A nanobody against the strands of ketohydroxyglutarate aldolase

A site built mainly of β-strands asks a binder to cover nonpolar side chains while also satisfying the polar groups between them. The site on ketohydroxyglutarate aldolase from Thermocrispum posed this problem, with leucine, isoleucine and valine lying beside hydroxyl groups, two glutamates and an arginine. All structures and outcomes described here were predicted by a model, and none was checked by experiment.

Target sequence: MVVAAQQQVLISVDTDVPEQISDIAARLAAAGLDVSAVHDTISVITGTADEDVIGALEQIPGVVEIERQRSVGIAPPESDVQ

Starting nanobody sequence: EVQLVESGGGLVQPGGSLRLSCAASGFTFSDYVMSWVRQAPGKGLEWVSYIFARSGYTNYADSVKGRFTISRDNSKNTLYLQMNSLRAEDTASYYCARFGFGSSAFDVWGQGTLVTVSS

The two are predicted to dock like this:
Amino acid sequence: MVVAAQQQVLISVDTDVPEQISDIAARLAAAGLDVSAVHDTISVITGTADEDVIGALEQIPGVVEIERQRSVGIAPPESDVQ
Amino acid sequence: EVQLVESGGGLVQPGGSLRLSCAASGFTFSDYVMSWVRQAPGKGLEWVSYIFARSGYTNYADSVKGRFTISRDNSKNTLYLQMNSLRAEDTASYYCARFGFGSSAFDVWGQGTLVTVSS
């Protein structure tokens, strides 16, 4: 089943310093993440990315784990006017 | 109505243990990253731990590593925090929180449960 192209993602990063998280965020953005927030105190970056880009994001140095939370871009079926 | 309800707080002596629970309702718990956050009396919020929904990946603040264990049971819509080797500085209200995507990390909060560590 095809769903919305973009996914909301939470990305845990491995950093002991805040400046490293901003570098990681820049690499993620260059690889296709539309960064929503950088939460340096908890080492998490949030944003949206196309589903087919997420595998590449996982390979960026400093990325520990990516969680998809929900699809964005297309309203749930209850908004369908048929 | 999205709800998070914490329980398990109380008075404990230093070196003791407590297990906190957080019952979730009104959303698909198994889809969300969940977190514990605490607030000591008169202080700001301090993130404690989070746990990913699908992979089970966990992360902890340095102040609690090795003493606290976050876990979840998606079949019961429940988040847990096992707290061992408690210290006076762990005294706080402990909040269950759901990770969101706005400018704030957390978009749903429980009412909190008070943990007091005192001899």

Residues were numbered sequentially along each chain, without an antibody numbering scheme. At the outset, the binder's CDR2 loop lay against target Ser12, Glu65 and Glu67, while CDR3 reached target Leu10, His39 and Gln69. Each step altered the best design so far, called the parent.

Step 1. Binder Phe99 to Pro, in CDR3, gave a better predicted binder and became the parent. Phenylalanine had rested on target Leu10, Ile42 and Val44, with a backbone hydrogen bond to Gln69, whereas proline only grazed Leu10. Nearby, binder Phe101 exchanged contact with target Thr46 for Glu67, and binder Arg54 came close to target Arg70. The contacts did not readily explain the gain, although a smaller nonpolar residue may have let the loop settle more comfortably.

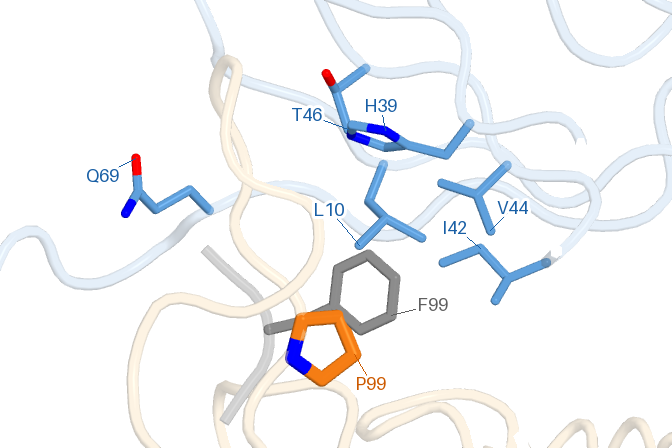
Binder Phe99 (gray) to Pro (orange), with target residues including Leu10, Ile42, Val44 and Gln69 in blue. Dashes in these pictures mark polar contacts in a single prediction; only those that persist from model to model count as bonds in the text.

Step 2. Binder Gly102 to Asn, in CDR3, was predicted to diminish binding sharply. The glycine backbone had hydrogen-bonded to target Thr46. Asparagine lost that bond and merely brushed target Ser36 and Ala37, suggesting that a side chain fitted poorly at this point in the loop. Glycine was kept.

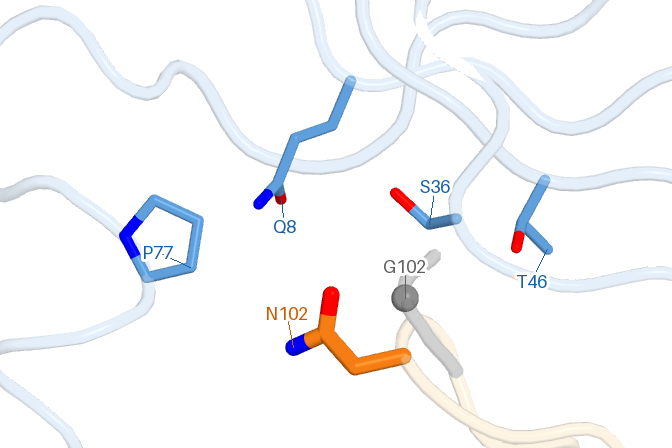
Binder Gly102 to Asn, with target Gln8, Ser36, Thr46 and Pro77.

Step 3. With Ser104 to Gly in CDR3, the nanobody was much less likely to bind, by the model, and the parent stood. Both residues made only marginal contact with target His39, but binder Phe101 lost its packing against target Leu10, Glu67 and Arg68 while regaining Thr46. The added flexibility of glycine may have unsettled the loop.

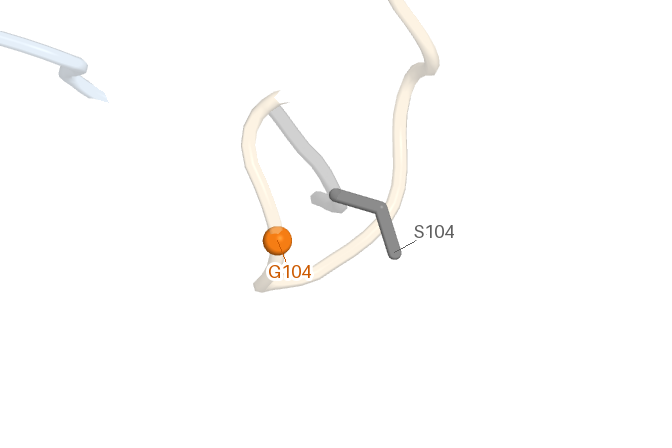
Binder Ser104 to Gly, with no target residue near enough to be drawn.

Step 4. The predicted effect of binder Tyr32 to Gln, in CDR1, was strongly negative. Tyrosine had scarcely met target Gln69 and Ser71, and glutamine formed a hydrogen bond to Gln69. However, the nanobody shifted on the target, separating binder Phe52 from target Ile66 and breaking the hydrogen bond from binder Ser55 to target Glu65. The new bond apparently did not repay the disturbance to CDR2, and the substitution was dropped.

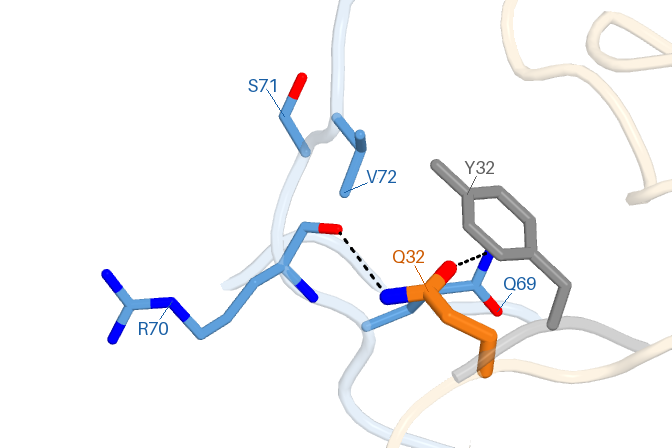
Binder Tyr32 to Gln, with target Gln69, Arg70, Ser71 and Val72.

Step 5. Binder Arg54 to Thr, in CDR2, was predicted to boost binding and was carried forward. In the parent, arginine had pressed against target Arg70, bringing two positive charges together. Threonine preserved the backbone hydrogen bond to target Glu67 and added hydrogen bonds to Glu67 and Arg70. The benefit probably came from replacing a repulsion with a small, neutral group able to both donate and accept hydrogen bonds.

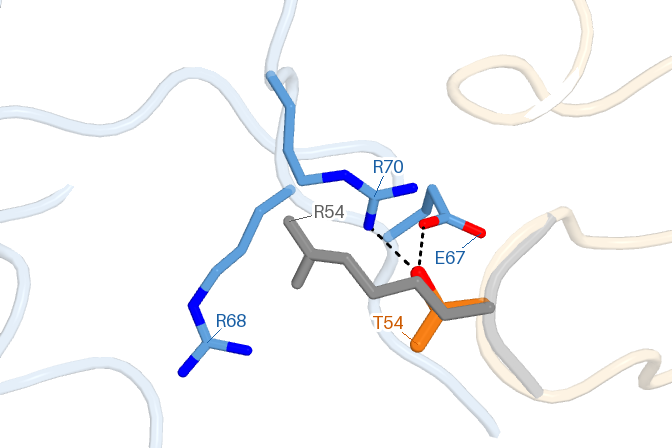
Binder Arg54 to Thr, with target Glu67, Arg68 and Arg70.

Step 6. Binder Ser104 to Gly, repeated in the new parent, yielded a poorer predicted binder. The faint contact with target His39 persisted. Binder Asp31 gained a hydrogen bond to target Ser71, while binder Ser55 lost its packing against target Glu65. These small changes explained little, so an effect on loop shape again seemed plausible. Serine stayed.

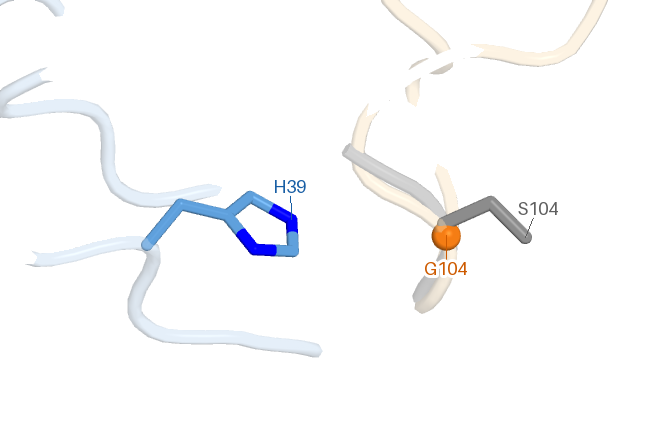
Binder Ser104 to Gly, with target His39.

Step 7. Binder Tyr50 to Arg in CDR2, together with Gly100 to Leu in CDR3, had a large negative predicted effect, and neither was retained. Tyrosine had hydrogen-bonded to target Ser12 and lain against Ser12 and Val44, while glycine had lightly touched target Leu10 and Thr46. The variant could not be placed reliably on the target, so its contacts were unknown, and the loss could not be assigned to either substitution.

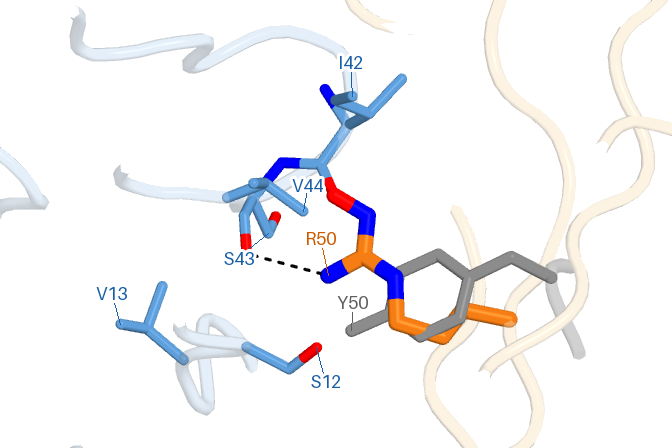
Binder Tyr50 to Arg, with target residues including Ser12, Ile42 and Val44.

Step 8. The CDR3 pair Pro99 to Leu and Gly100 to Asp made the nanobody more likely to bind, by the model, and both entered the parent. Leucine packed against target Leu10, which proline had hardly reached, and binder Tyr50 gained a hydrogen bond to the backbone of target Ile42. Aspartate, like glycine, only skimmed target Leu10 and Thr46. Better nonpolar contact was a reasonable explanation, although this step did not separate the two substitutions.

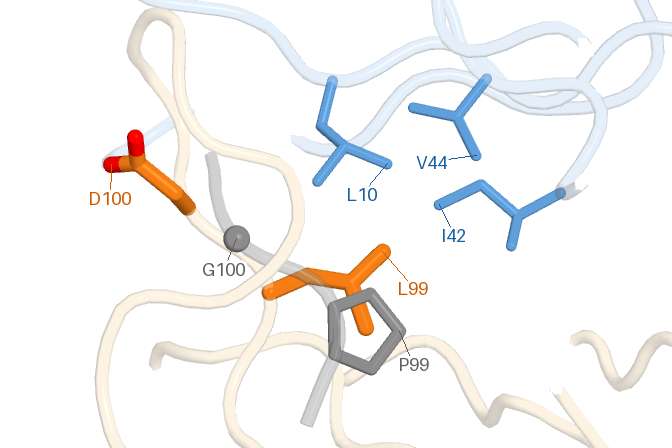
Binder Pro99 to Leu and Gly100 to Asp, with target Leu10, Ile42 and Val44.

Step 9. Binder Gly102 to Leu produced a far poorer predicted binder and was discarded. The backbone hydrogen bond to target Thr46 survived. Despite some new contacts elsewhere, binder Ala105 left target His39, and binder Tyr50 lost its bond to the backbone of target Ile42. Keeping the Thr46 bond was thus insufficient, and the loop probably depended on the small size or conformational freedom of glycine.

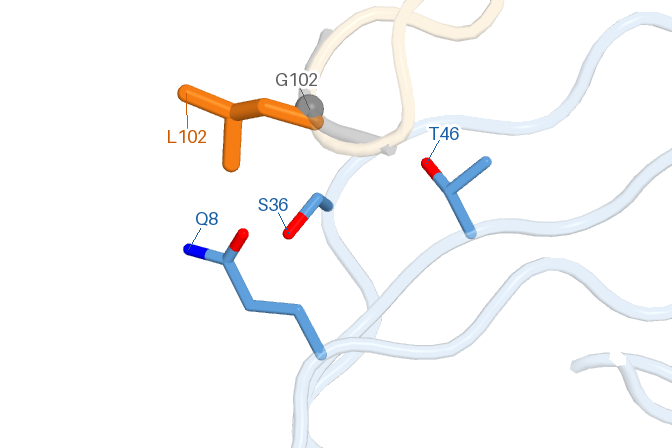
Binder Gly102 to Leu, with target Gln8, Ser36 and Thr46.

Step 10. Binder Tyr57 to Gly in CDR2 and Ser103 to Glu in CDR3 were together predicted to diminish binding, leaving the parent in place. Tyrosine had covered target Ser12, Val64 and Glu65, whereas glycine kept only a trace of contact with Glu65. Binder Phe52 and Ser55 also lost packing. Glutamate settled against target Ser36, which serine had only brushed. Removal of the aromatic ring seemed the likelier cause, but it was not tested alone.

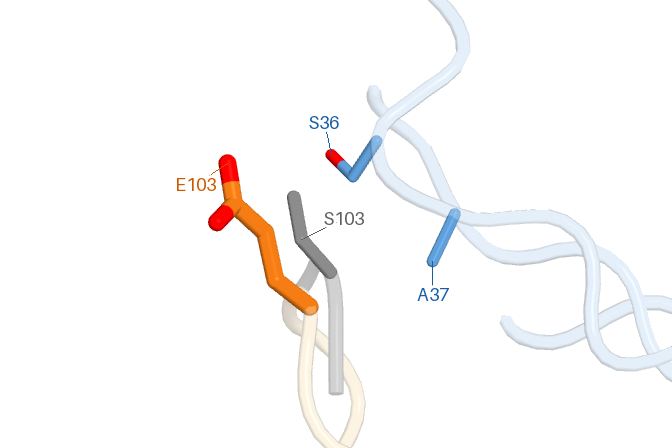
Binder Ser103 to Glu, with target Ser36 and Ala37.

Step 11. For binder Val33 to Ala in CDR1, combined with Ala105 to Pro in CDR3, the predicted effect was negative. Valine had fitted against target Leu10 and Glu67, which the shorter alanine barely reached. Proline maintained the contact with target His39, but binder Tyr50 lost its hold on target Ile42. Either reduced packing or a stiffened CDR3 could have been responsible, and both substitutions were set aside.

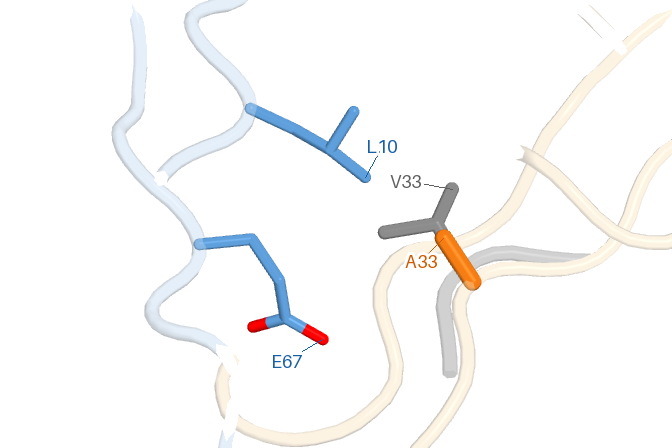
Binder Val33 to Ala, with target Leu10 and Glu67.

Step 12. Binder Tyr50 to Arg, this time alone, left the design less likely to bind, by the model. Arginine kept the hydrogen bond to the backbone of target Ile42 but lost the bond to Ser12 and the packing against Ser12, Ile42 and Val44. Binder Asn59 picked up a hydrogen bond to target Ser12, yet a flexible, charged chain appeared to be a poor replacement for a ring on this partly nonpolar patch. Tyrosine remained.

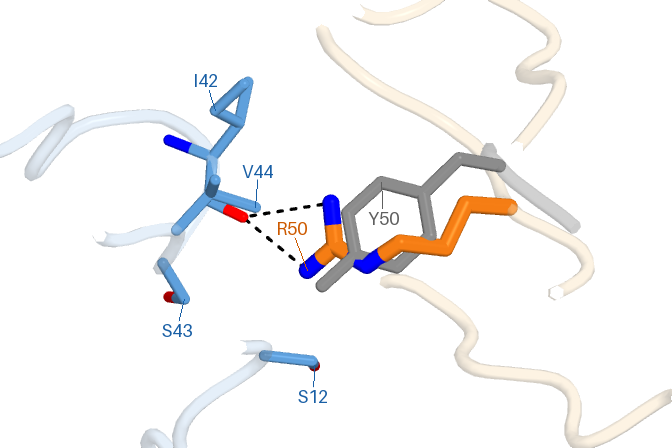
Binder Tyr50 to Arg, with target Ser12, Ile42, Ser43 and Val44.

Step 13. Binder Asp31 to Glu, in CDR1, left predicted binding essentially unchanged and was not adopted. Both residues lay against target Arg70, but only aspartate formed a salt bridge with it. That ion pair may have contributed little, as is common where water competes for charged groups.

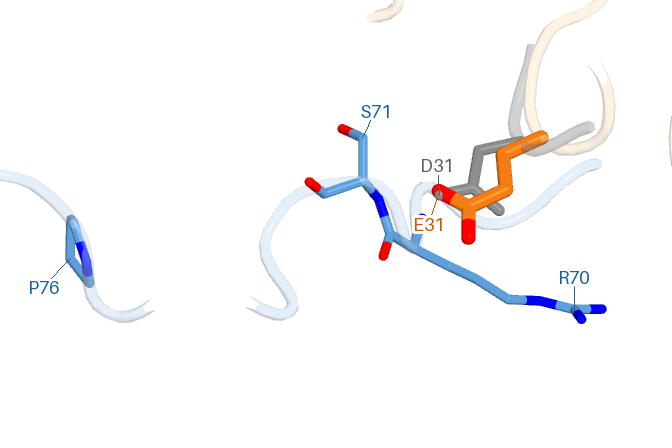
Binder Asp31 to Glu, with target Arg70, Ser71 and Pro76.

Step 14. Binder Gly102 to Asn, retried in the current parent, was again predicted to diminish binding greatly. The backbone bond to target Thr46 gave way to glancing contacts with Gln8, Ser36 and Thr46. Binder Val33 and Tyr50 also lost packing against target Leu10 and Ser12, respectively, suggesting that the disturbance spread beyond CDR3. The parent kept its glycine.

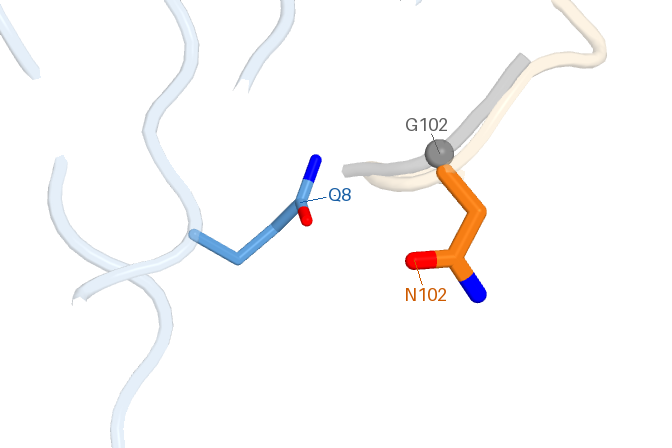
Binder Gly102 to Asn, with target Gln8.

Step 15. Binder Leu99 to Ser gave a much poorer predicted binder, so leucine was retained. Serine scarcely reached target Leu10, and binder Tyr50 lost both its packing and its hydrogen bond with target Ile42. Because binder Asp100 was unchanged, this comparison isolated position 99, where a small polar residue apparently could not supply the nonpolar cover that leucine had.

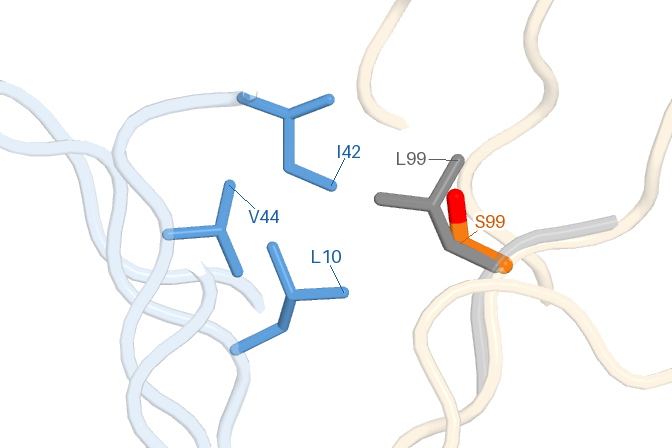
Binder Leu99 to Ser, with target Leu10, Ile42 and Val44.

Step 16. The predicted effect of binder Tyr32 to Ala was about neutral, and the parent was kept. Tyrosine had only grazed target Gln69, and alanine made no lasting contact. The ring therefore seemed dispensable, and the penalty in step 4 more likely arose from glutamine and the accompanying shift than from the absence of tyrosine.

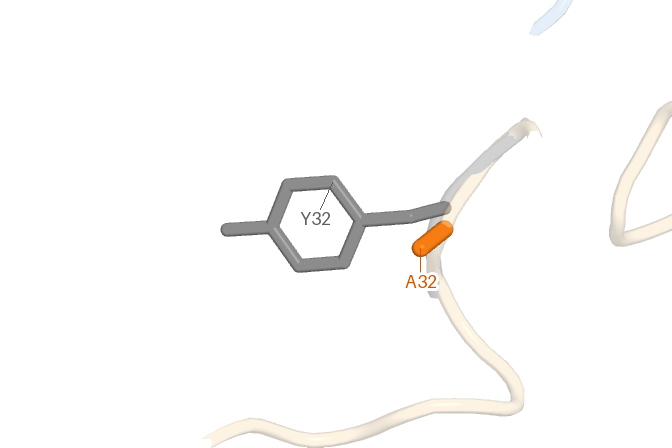
Binder Tyr32 to Ala, with the old binder laid onto the new pose and no target residue near enough to be drawn.

The best design overall was the parent formed in step 8, which differed from the start by Arg54 to Thr, Phe99 to Leu and Gly100 to Asp. It was a far better predicted binder than the starting nanobody, and its interface was modelled with confidence.

Final sequence: EVQLVESGGGLVQPGGSLRLSCAASGFTFSDYVMSWVRQAPGKGLEWVSYIFATSGYTNYADSVKGRFTISRDNSKNTLYLQMNSLRAEDTASYYCARLDFGSSAFDVWGQGTLVTVSS

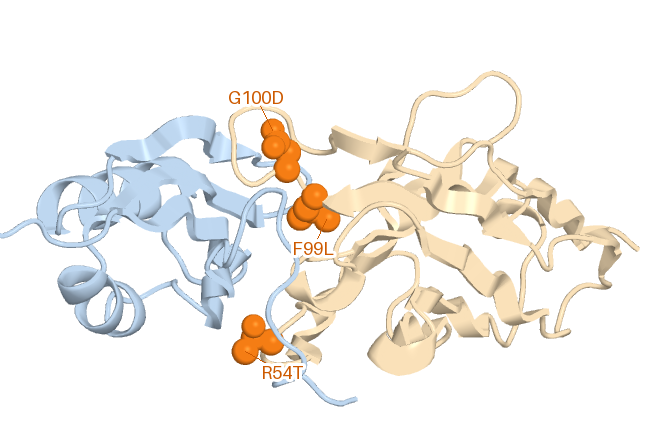
The whole final complex, with the target in pale blue, the binder in pale orange and the side chains that differ from the start as orange spheres.

For this target, the predictions favored aliphatic and aromatic cover over the strands, secured by hydrogen bonds. Binder Val33 and Leu99 met target Leu10, with a medium-sized nonpolar side chain preferred at position 99. Binder Tyr50 offered both a ring and a hydroxyl to target Ser12, Ile42 and Val44. The binder's Phe52, Tyr57 and Phe101 extended the aromatic cover, and its Trp47 and Phe106 lay against target Ile42, although none of these was varied alone. Beside target Glu67 and Arg70, binder position 54 fared better with neutral threonine than with arginine.

In CDR3, the predictions favored keeping Gly102 and Ser104, while in CDR1 they tolerated glutamate at 31 and alanine at 32. They disfavored a binder with added bulk at 102, glycine at 104, serine at 99, arginine at 50, or glutamine at 32, whose new hydrogen bond came with a shift of the wider interface.